# Reviewing a minibinder against Bacillaceae RuvC

An exposed β-strand poses an awkward chemical problem for a binder. Its free backbone groups can hydrogen-bond to a partner strand, but water satisfies them too, and the side chains around this one mix aromatic rings, hydrocarbon and charges of both signs. The site belongs to the crossover junction endodeoxyribonuclease RuvC from Bacillaceae, an enzyme that resolves Holliday junctions.

Target sequence: MNPGELMLGMDLSLSSPAFCVSTVKKGKIQVFHLSHLKTNDKKGFGYRLFEIYNHVINIMEEYPVSVAVKEKGFSRHIATTAKLRGVDGVAALAVYERLNIEEMPEIAPTTIKKIVTGDGKADKEMVFQGVQNFLYRPIEFTKTKSKYDESDALGVCIAYATQKRLLV

Starting 65-residue minibinder: NKKKKEEDKKMKEILKLVKKLEKDYKVKVELFGGDVIVTISKNGFTNILDFDSLKDAVDFLEKKV

Here is the predicted structure of the unmutated complex.
């Protein structure tokens, strides 16, 4: 990833995935897009995957991203892990189809938290506050608790840019 | 001066367009480091757009209305 190129950061889940499109400008993160979904839990798994797939495609149609990166998913529940693998699968498919990227990079949650806050065990509020220190300019998040999903997606972008040595 | 009058005219136009858009969106327009920043949000979507000029920001807002 080069400076000025757009990245798509994703915090994937079946129920409340979140997305951030950003770049590095003057050693800070410039955000172009934040979104979160609440997928329709009255619909089946395939429909909810379709909602997520379409959203990822729509972002990439609107923003000329050159990379996509996700938070590495984890759950101790086997049924939840299986559903998360389905979500990961449709996101990976969308990214491959649009960007021809065969292996989307992923970053561990503890790594993201350490980069953003200095504490690998940071809670949601600490991450939300921490991401704002990396911004080229202040931005407004949604006013609901979904702001934490949005800041998690932004945290993915921050962590990726830091690992690529684009942030100072 | 002439440049300031033109900028004032564009700002009034922006305000008019923002008021129209506020029926469906949360809209914020800012000046930052010589850029015009438009933040537009709806239903969990937020887009943050940078423009080099007030004219370009007006053009975007007009198409969004």
């Amino acid at each position: 990833m080069n400076p000025g190129e757009l990245m798509l950061g994703m915090d994937l889940s079946l129920s409340s995935p979140a997305f951030c499109v950003s770049t590095v400008k003057k050693g800070k993160i410039q955000v172009f897009h934040l979104s979160h979904l609440k997928t329709n839990d009255k619909k089946g798994f395939g429909y909810r995957l379709f909602e997520i797939y379409n959203h990822v495609i729509n972002i990439m149609e609107e923003y000329p991203v050159s990379v996509a990166v996700k938070e590495k998913g984890f759950s101790r529940h086997i049924a939840t892990t299986a559903k998360l693998r389905g979500v990961d699968g449709v996101a990976a498919l969308a990214v491959y189809e649009r960007l021809n990227i065969e292996e989307m990079p992923e970053i561990a949650p503890t790594t993201i938290k350490k980069i953003v806050t200095g504490d690998g065990k940071a809670d949601k509020e600490m991450v939300f506050q921490g991401v704002q220190n990396f911004l080229y300019r202040p931005i407004e998040f949604t006013k609901t608790k979904s702001k934490y999903d949005e800041s998690d997606a932004l945290g993915v972008c921050i962590a990726y840019a830091t690992q690529k040595r684009l942030l100072v | 001066n002439k440049k300031k009058k033109e900028e004032d005219k564009k700002m009034k136009e922006i305000l008019k367009l923002v008021k129209k858009l506020e029926k469906d969106y949360k809209v914020k327009v800012e000046l930052f480091g010589g850029d015009v920043i438009v933040t537009i949000s709806k239903n969990g979507f937020t887009n943050i757009l940078d423009f080099d000029s007030l004219k370009d920001a007006v053009d975007f807002l007009e198409k969004k209305v």

All structures and outcomes here were computed, and no binding measurement backs them.

In the starting model, the binder's third strand paired with the target's strand at F32 and L34. The binder's first and second strands reached a target loop carrying R137 and E140. A script chose the mutations, and each mutant was compared with the template, meaning the best design up to that point.

## K26P

The predicted effect of K26P was negative. Binder K26, in the first strand, had formed a salt bridge with target E140 while lying near the like charge of target K143. The mutant could not be placed on the target with confidence. Proline lacks a backbone NH and fits poorly in most strand positions, so the cause may have been structural.

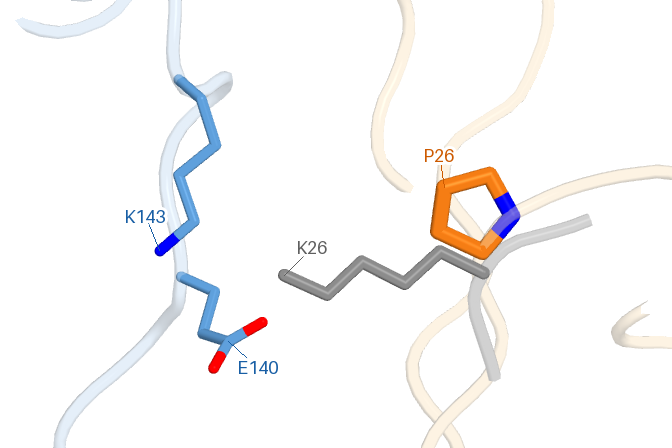
K26P, overlaid on the template's pose near target E140 and K143, with the old side chain gray, the new one orange and target residues blue. Only one of the repeated predictions is pictured each time, with dashes for its possible hydrogen bonds; the text counts only contacts that most of the models share.

## K26R and K28H

Together, K26R and K28H made no appreciable difference to the prediction. R26 kept the salt bridge to target E140 and was no longer close to K143, while H28 replaced the neighboring lysine's salt bridge to E140 with a hydrogen bond. Binder F32 lost contact with target Y136. The glutamate apparently accepted different polar partners, and the template stayed as it was.

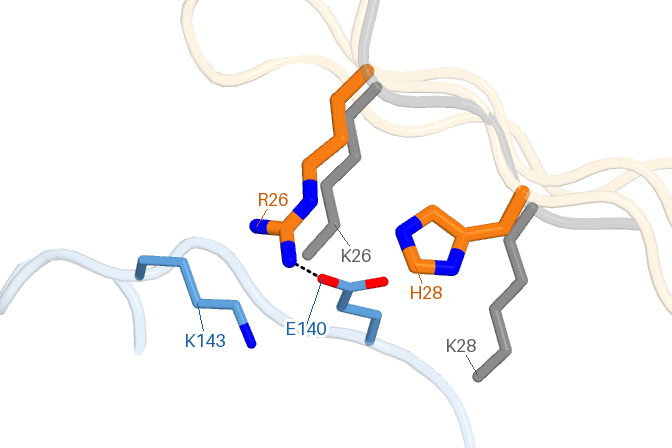
K26R and K28H with target E140 and K143.

## T39Q and L49Y

Combining T39Q with L49Y had a positive predicted effect. In the second strand, T39 had made no lasting target contact, whereas the longer glutamine lay against target E140 and hydrogen-bonded to its backbone. In the third strand, L49 had grazed target Y63, and the tyrosine merely grazed E62. The contacts suggested Q39 as the likelier contributor, though neither mutation was tested alone. Both entered the template.

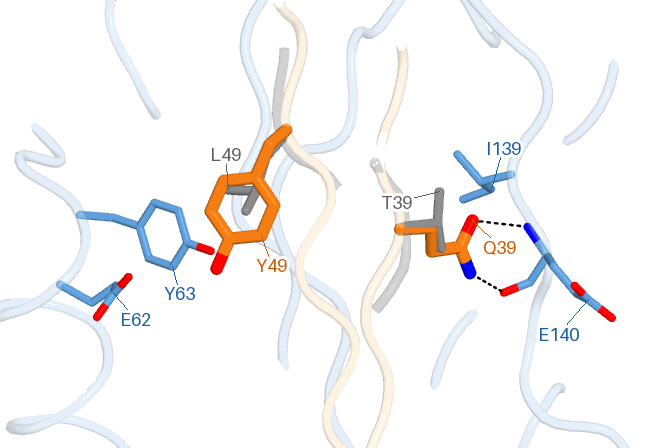
T39Q and L49Y with target E62, Y63, I139 and E140.

## N47P and D50H

For N47P with D50H, the predicted effect was strongly negative, and no reliable pose emerged. Binder N47 had hydrogen-bonded to target H33 and Y63. Binder D50 had hydrogen-bonded to target Q30 and met R137 through packing and a salt bridge. The pair put a proline into the pairing strand and removed a negative charge, and either could have done the damage.

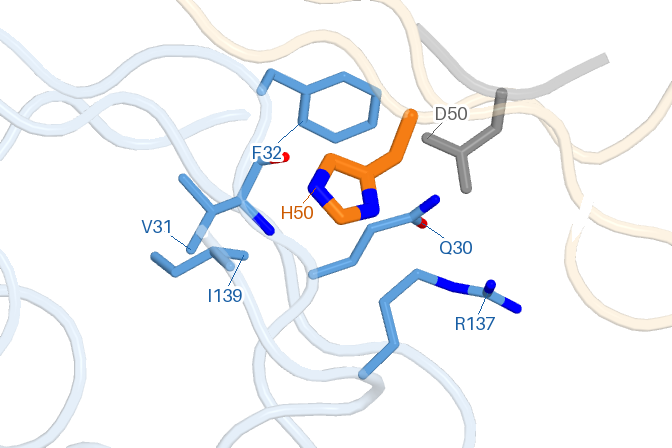
D50H with target Q30, V31, F32, R137 and I139.

## N47S

N47S came out positive in the prediction. Serine kept the hydrogen bond to target Y63 and gave up the one to H33. Nearby, binder F45 moved from target S35 and L37 onto H33, and binder T46 settled against target L34, while binder F32 lost contact with Y136. A smaller polar side chain may have let the paired strands sit together more comfortably. S47 was carried forward.

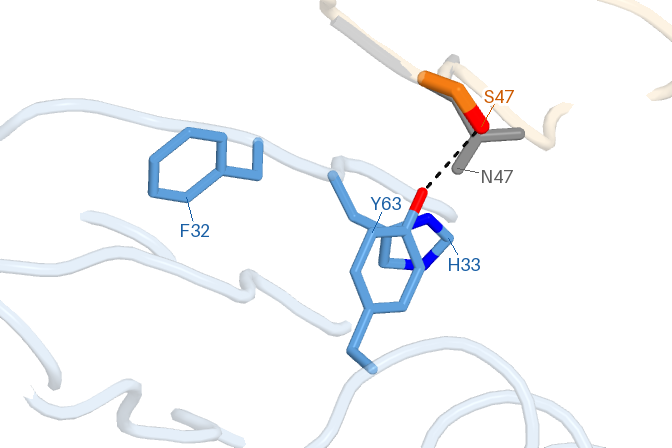
N47S with target F32, H33 and Y63.

## D50Q

A large negative effect was predicted for D50Q. Glutamine still hydrogen-bonded to target Q30, and it both packed against and hydrogen-bonded to R137, but the salt bridge was gone. Binder T46 also lost a backbone hydrogen bond to target H33, and binder I48 lost contact with R137. A neutral amide was evidently a poor substitute for a carboxylate facing this arginine.

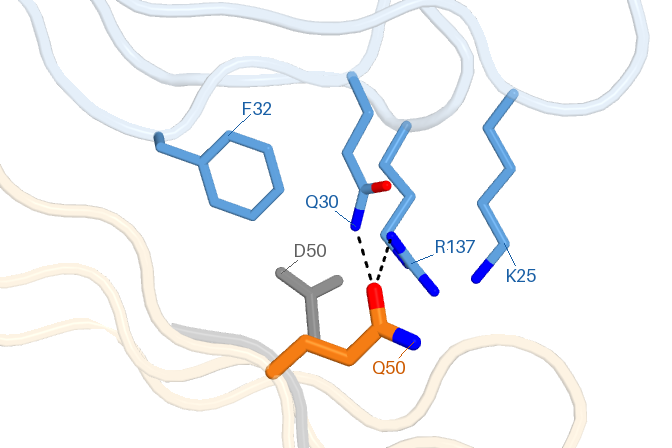
D50Q with target K25, Q30, F32 and R137.

## F45P

With F45P, the predicted effect was sharply negative. The phenylalanine had rested on target H33 and H55, between the target's strand and a helix, and the mutant had no dependable pose. Proline removed the aromatic surface and probably distorted the start of the pairing strand as well.

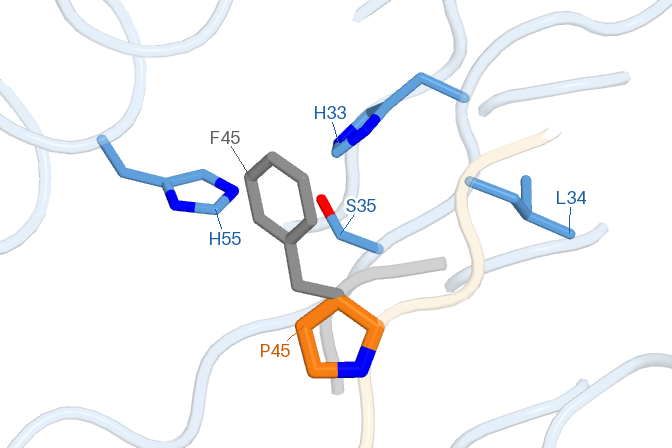
F45P with target H33, L34, S35 and H55.

## K28Q

K28Q was neutral in the prediction. In this template, binder K28 lay against target E140 without forming a salt bridge, and glutamine did the same. The positive charge therefore seemed dispensable here. The template kept its lysine.

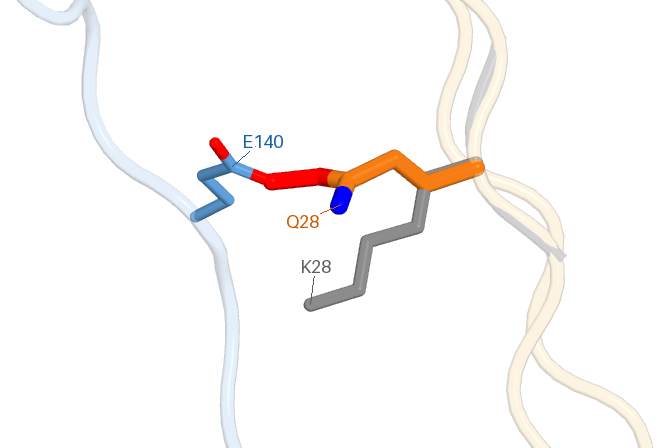
K28Q with target E140.

## F45W

The prediction for F45W was positive. Tryptophan retained the contacts with target H33 and H55 and extended along the helix to N58 and I59, although binder I48 lost contact with target R137. The larger ring system probably covered more of the surface between strand and helix. W45 joined the template.

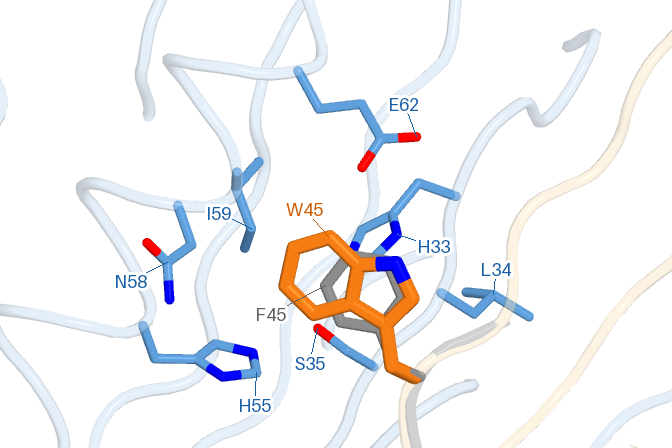
F45W with target H33, L34, S35, H55, N58, I59 and E62.

## Q39R and S47Y

Q39R and S47Y together had a strongly negative predicted effect. The template's Q39 had hydrogen-bonded to the backbone of target E140, and its S47 to target Y63, but the mutant could not be positioned reliably. Both replacements were larger, so crowding was plausible, though this pair could not show which was responsible.

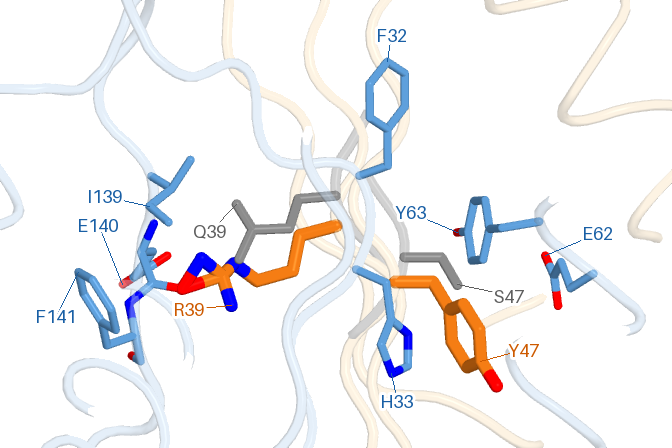
S47Y and Q39R with target F32, H33, E62, Y63, I139, E140 and F141.

## F32D

The predicted effect of the binder mutation F32D was large and negative. Its ring, in the first strand, had packed against target R137 and P138. Aspartate formed a salt bridge with R137 instead, while binder W45 shifted away from target H33, H55 and N58 toward S35. The new charge pair did not compensate, suggesting that flat packing against the arginine and proline helped hold the whole binder in place.

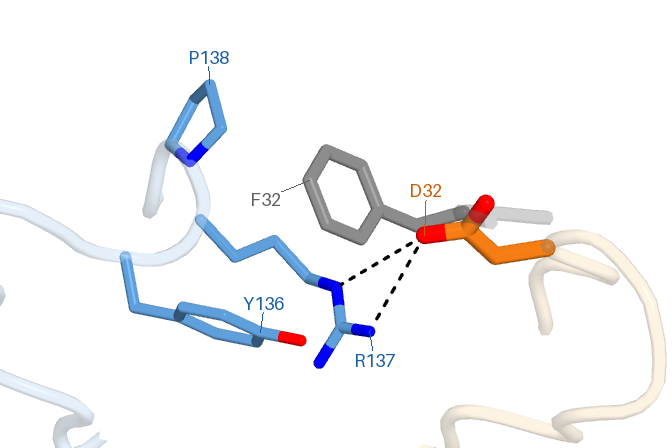
Binder F32D with target Y136, R137 and P138.

## W45D

W45D likewise proved strongly negative in the prediction. Where tryptophan had covered target H33, H55, N58 and I59, aspartate only brushed H33, L34, S35 and H55. Binder T46 lost its packing on target L34, and binder I48 traded I139 for R137. Taken with the proline and tryptophan mutants, this pointed to a need for a broad aromatic side chain at position 45.

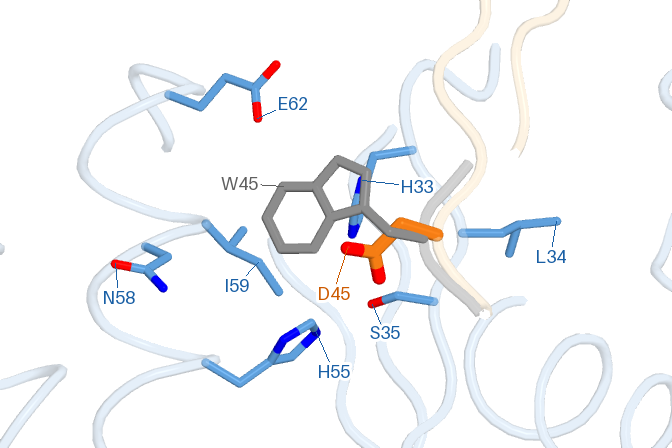
W45D with target H33, L34, S35, H55, N58, I59 and E62.

## K26E and I48V

The prediction was essentially unchanged by K26E with I48V. E26 had no steady target partner, so both the attraction to E140 and the proximity to K143 disappeared. V48 kept the backbone hydrogen bond and packing with target F32 but no longer reached V31 or I139. These losses were tolerated together, for reasons the contacts left unclear. Neither mutation was kept.

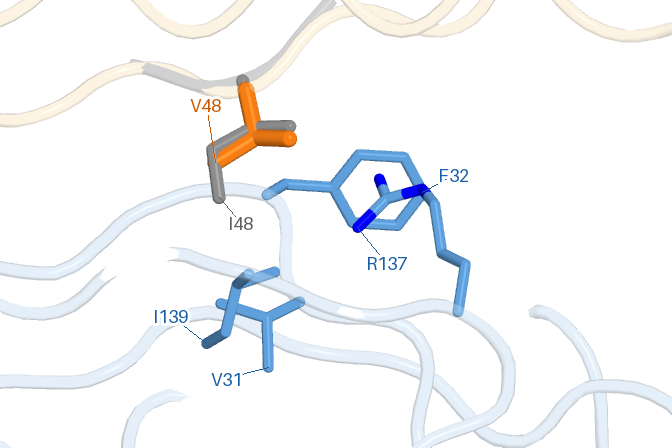
I48V with target V31, F32, R137 and I139.

## S47Y

On its own, S47Y had a severely negative predicted effect and yielded no trustworthy pose. Tyrosine has a hydroxyl, like the serine that bonded to target Y63, but carries it on a long, rigid ring for which there was probably no room. This mutation was sufficient to account for the earlier result with Q39R, leaving the arginine's own effect unknown.

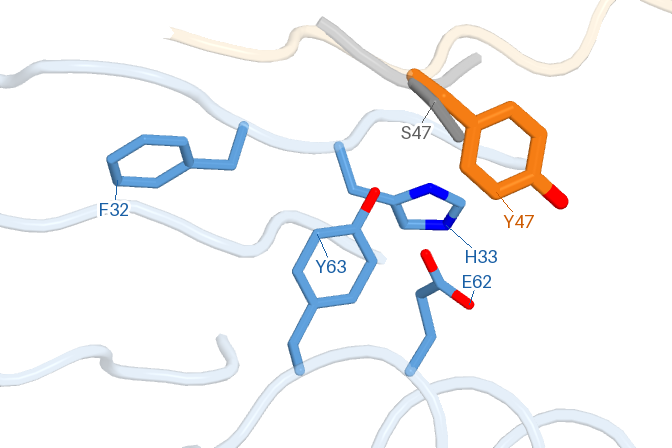
S47Y with target F32, H33, E62 and Y63.

## K26T and Y49W

A negative effect was predicted for K26T with Y49W. Threonine lost the salt bridge to target E140, and tryptophan lost the tyrosine's glancing contact with E62, which binder W45 now touched. Since the same salt bridge had been lost without penalty in the K26E mutant, the contacts offered no clear explanation.

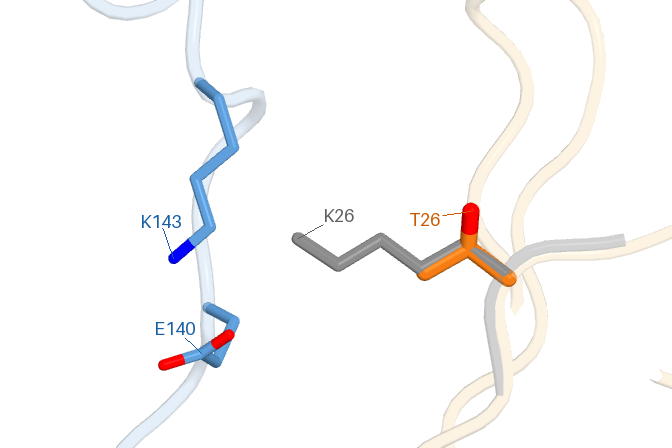
K26T with target E140 and K143.

## E30K and I48F

E30K with I48F produced a positive predicted effect. F48 preserved the backbone hydrogen bond to target F32 and the packing on V31, F32 and I139, and it added H33 and L34. In the first strand, E30 had had no steady partner, and K30 only skimmed target P138, I139 and E140. Binder K26 lost its salt bridge, and T46 its packing on L34.

Fuller hydrophobic packing was a plausible cause, but so was a more favorable charge near E140, and the two were not separated. Both mutations entered the template.

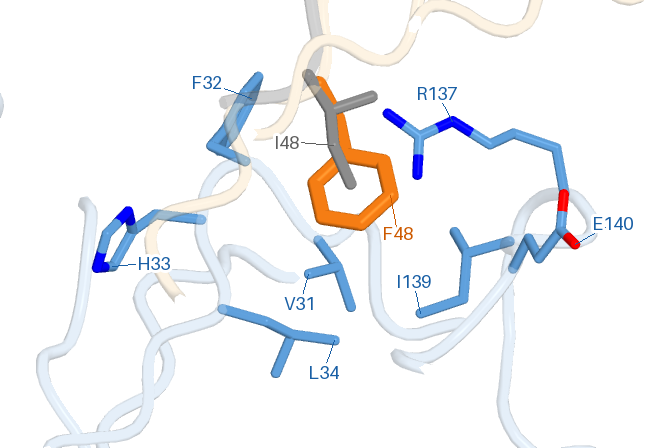
I48F with target V31, F32, H33, L34, R137, I139 and E140.

## Y49W

Y49W alone had a negligible predicted effect. Neither aromatic residue held a steady target contact at this third-strand position, and the tyrosine stayed. This cast some suspicion on K26T in the earlier pair, although the template had changed in between.

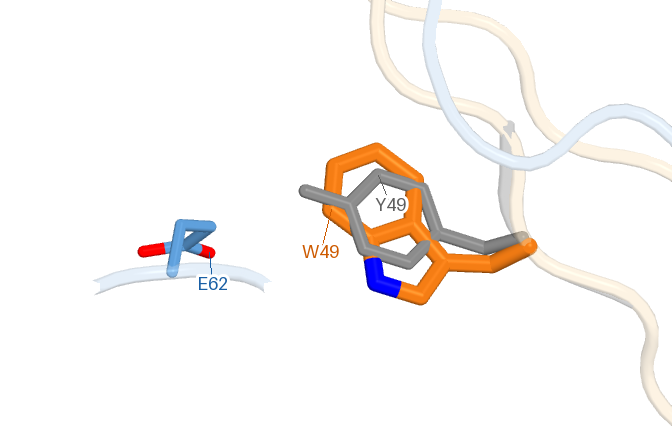
Y49W with target E62.

## D35F and S47L

For D35F with S47L, the prediction turned strongly negative, with no credible pose. Binder D35, in the second strand, had only grazed target Y136, whereas S47 had hydrogen-bonded to Y63. Leucine is bulkier and cannot make that bond, which fitted the apparent need for a small polar residue at 47. A contribution from D35F could not be excluded.

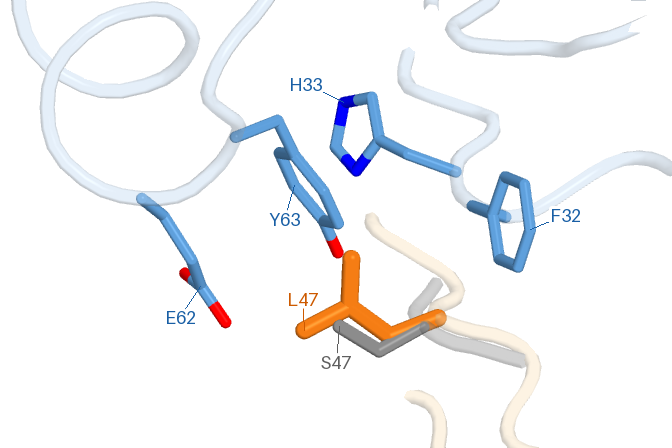
S47L, overlaid on the template's pose, with target F32, H33, E62 and Y63.

## G44Q

G44Q had a negative predicted effect. In the loop preceding the third strand, glutamine kept the glycine's backbone hydrogen bond to target H36 and added packing against it. Binder D50 also gained packing on target R137. These contacts did not explain the decline, but the loop may have needed a backbone conformation that glycine adopts more easily.

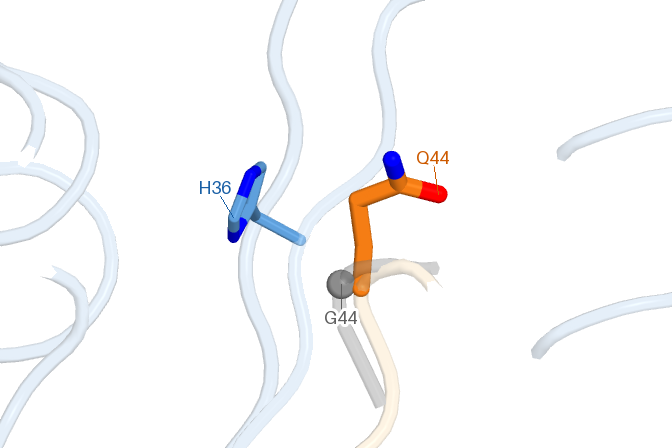
G44Q with target H36.

## The resulting design

The best design was the template carrying E30K, T39Q, F45W, N47S, I48F and L49Y. It was predicted to be far better than the start, and its interface was modelled with confidence.

Final sequence: NKKKKEEDKKMKEILKLVKKLEKDYKVKVKLFGGDVIVQISKNGWTSFYDFDSLKDAVDFLEKKV

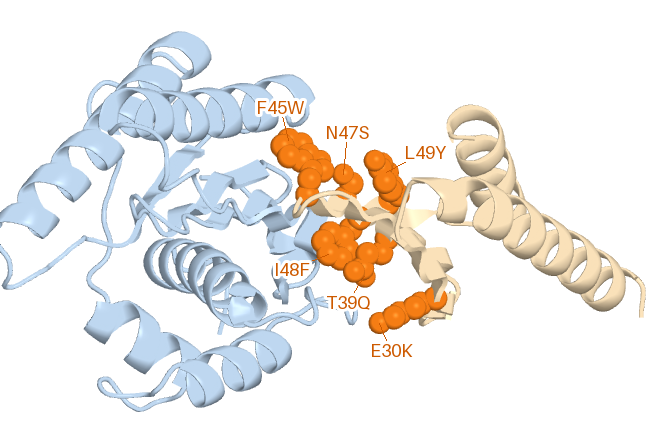
The final complex, with the target pale blue, the binder pale orange and side chains that differ from the start shown as orange spheres.

## What the predictions favor at this site

The predictions favor a binder strand paired with the target's, with backbone hydrogen bonds from binder positions 44, 46 and 48 to target H36, L34 and F32. Position 45 does best with a large aromatic residue, tryptophan among those tried, spanning target H33 and the helix from H55 to E62. Position 47 calls for a small polar residue such as serine, bonded to target Y63. Phenylalanine at 48 covers target V31 to L34 and I139, although its benefit was seen only alongside K30.

At the target loop, the models favor aspartate at 50 to pair with R137, and phenylalanine at binder position 32 against R137 and P138, with binder I37 also packing on the arginine. Glutamine at 39 reaches the backbone of E140, though it arrived together with Y49. Positions 28 and 49 appear more permissive, and 26 gave mixed results.

The changes to avoid, on these predictions, are proline in the binder's strands, bulk at 47, aspartate in place of the aromatic residues at 32 and 45, loss of the negative charge at 50, and glutamine in place of the glycine at 44.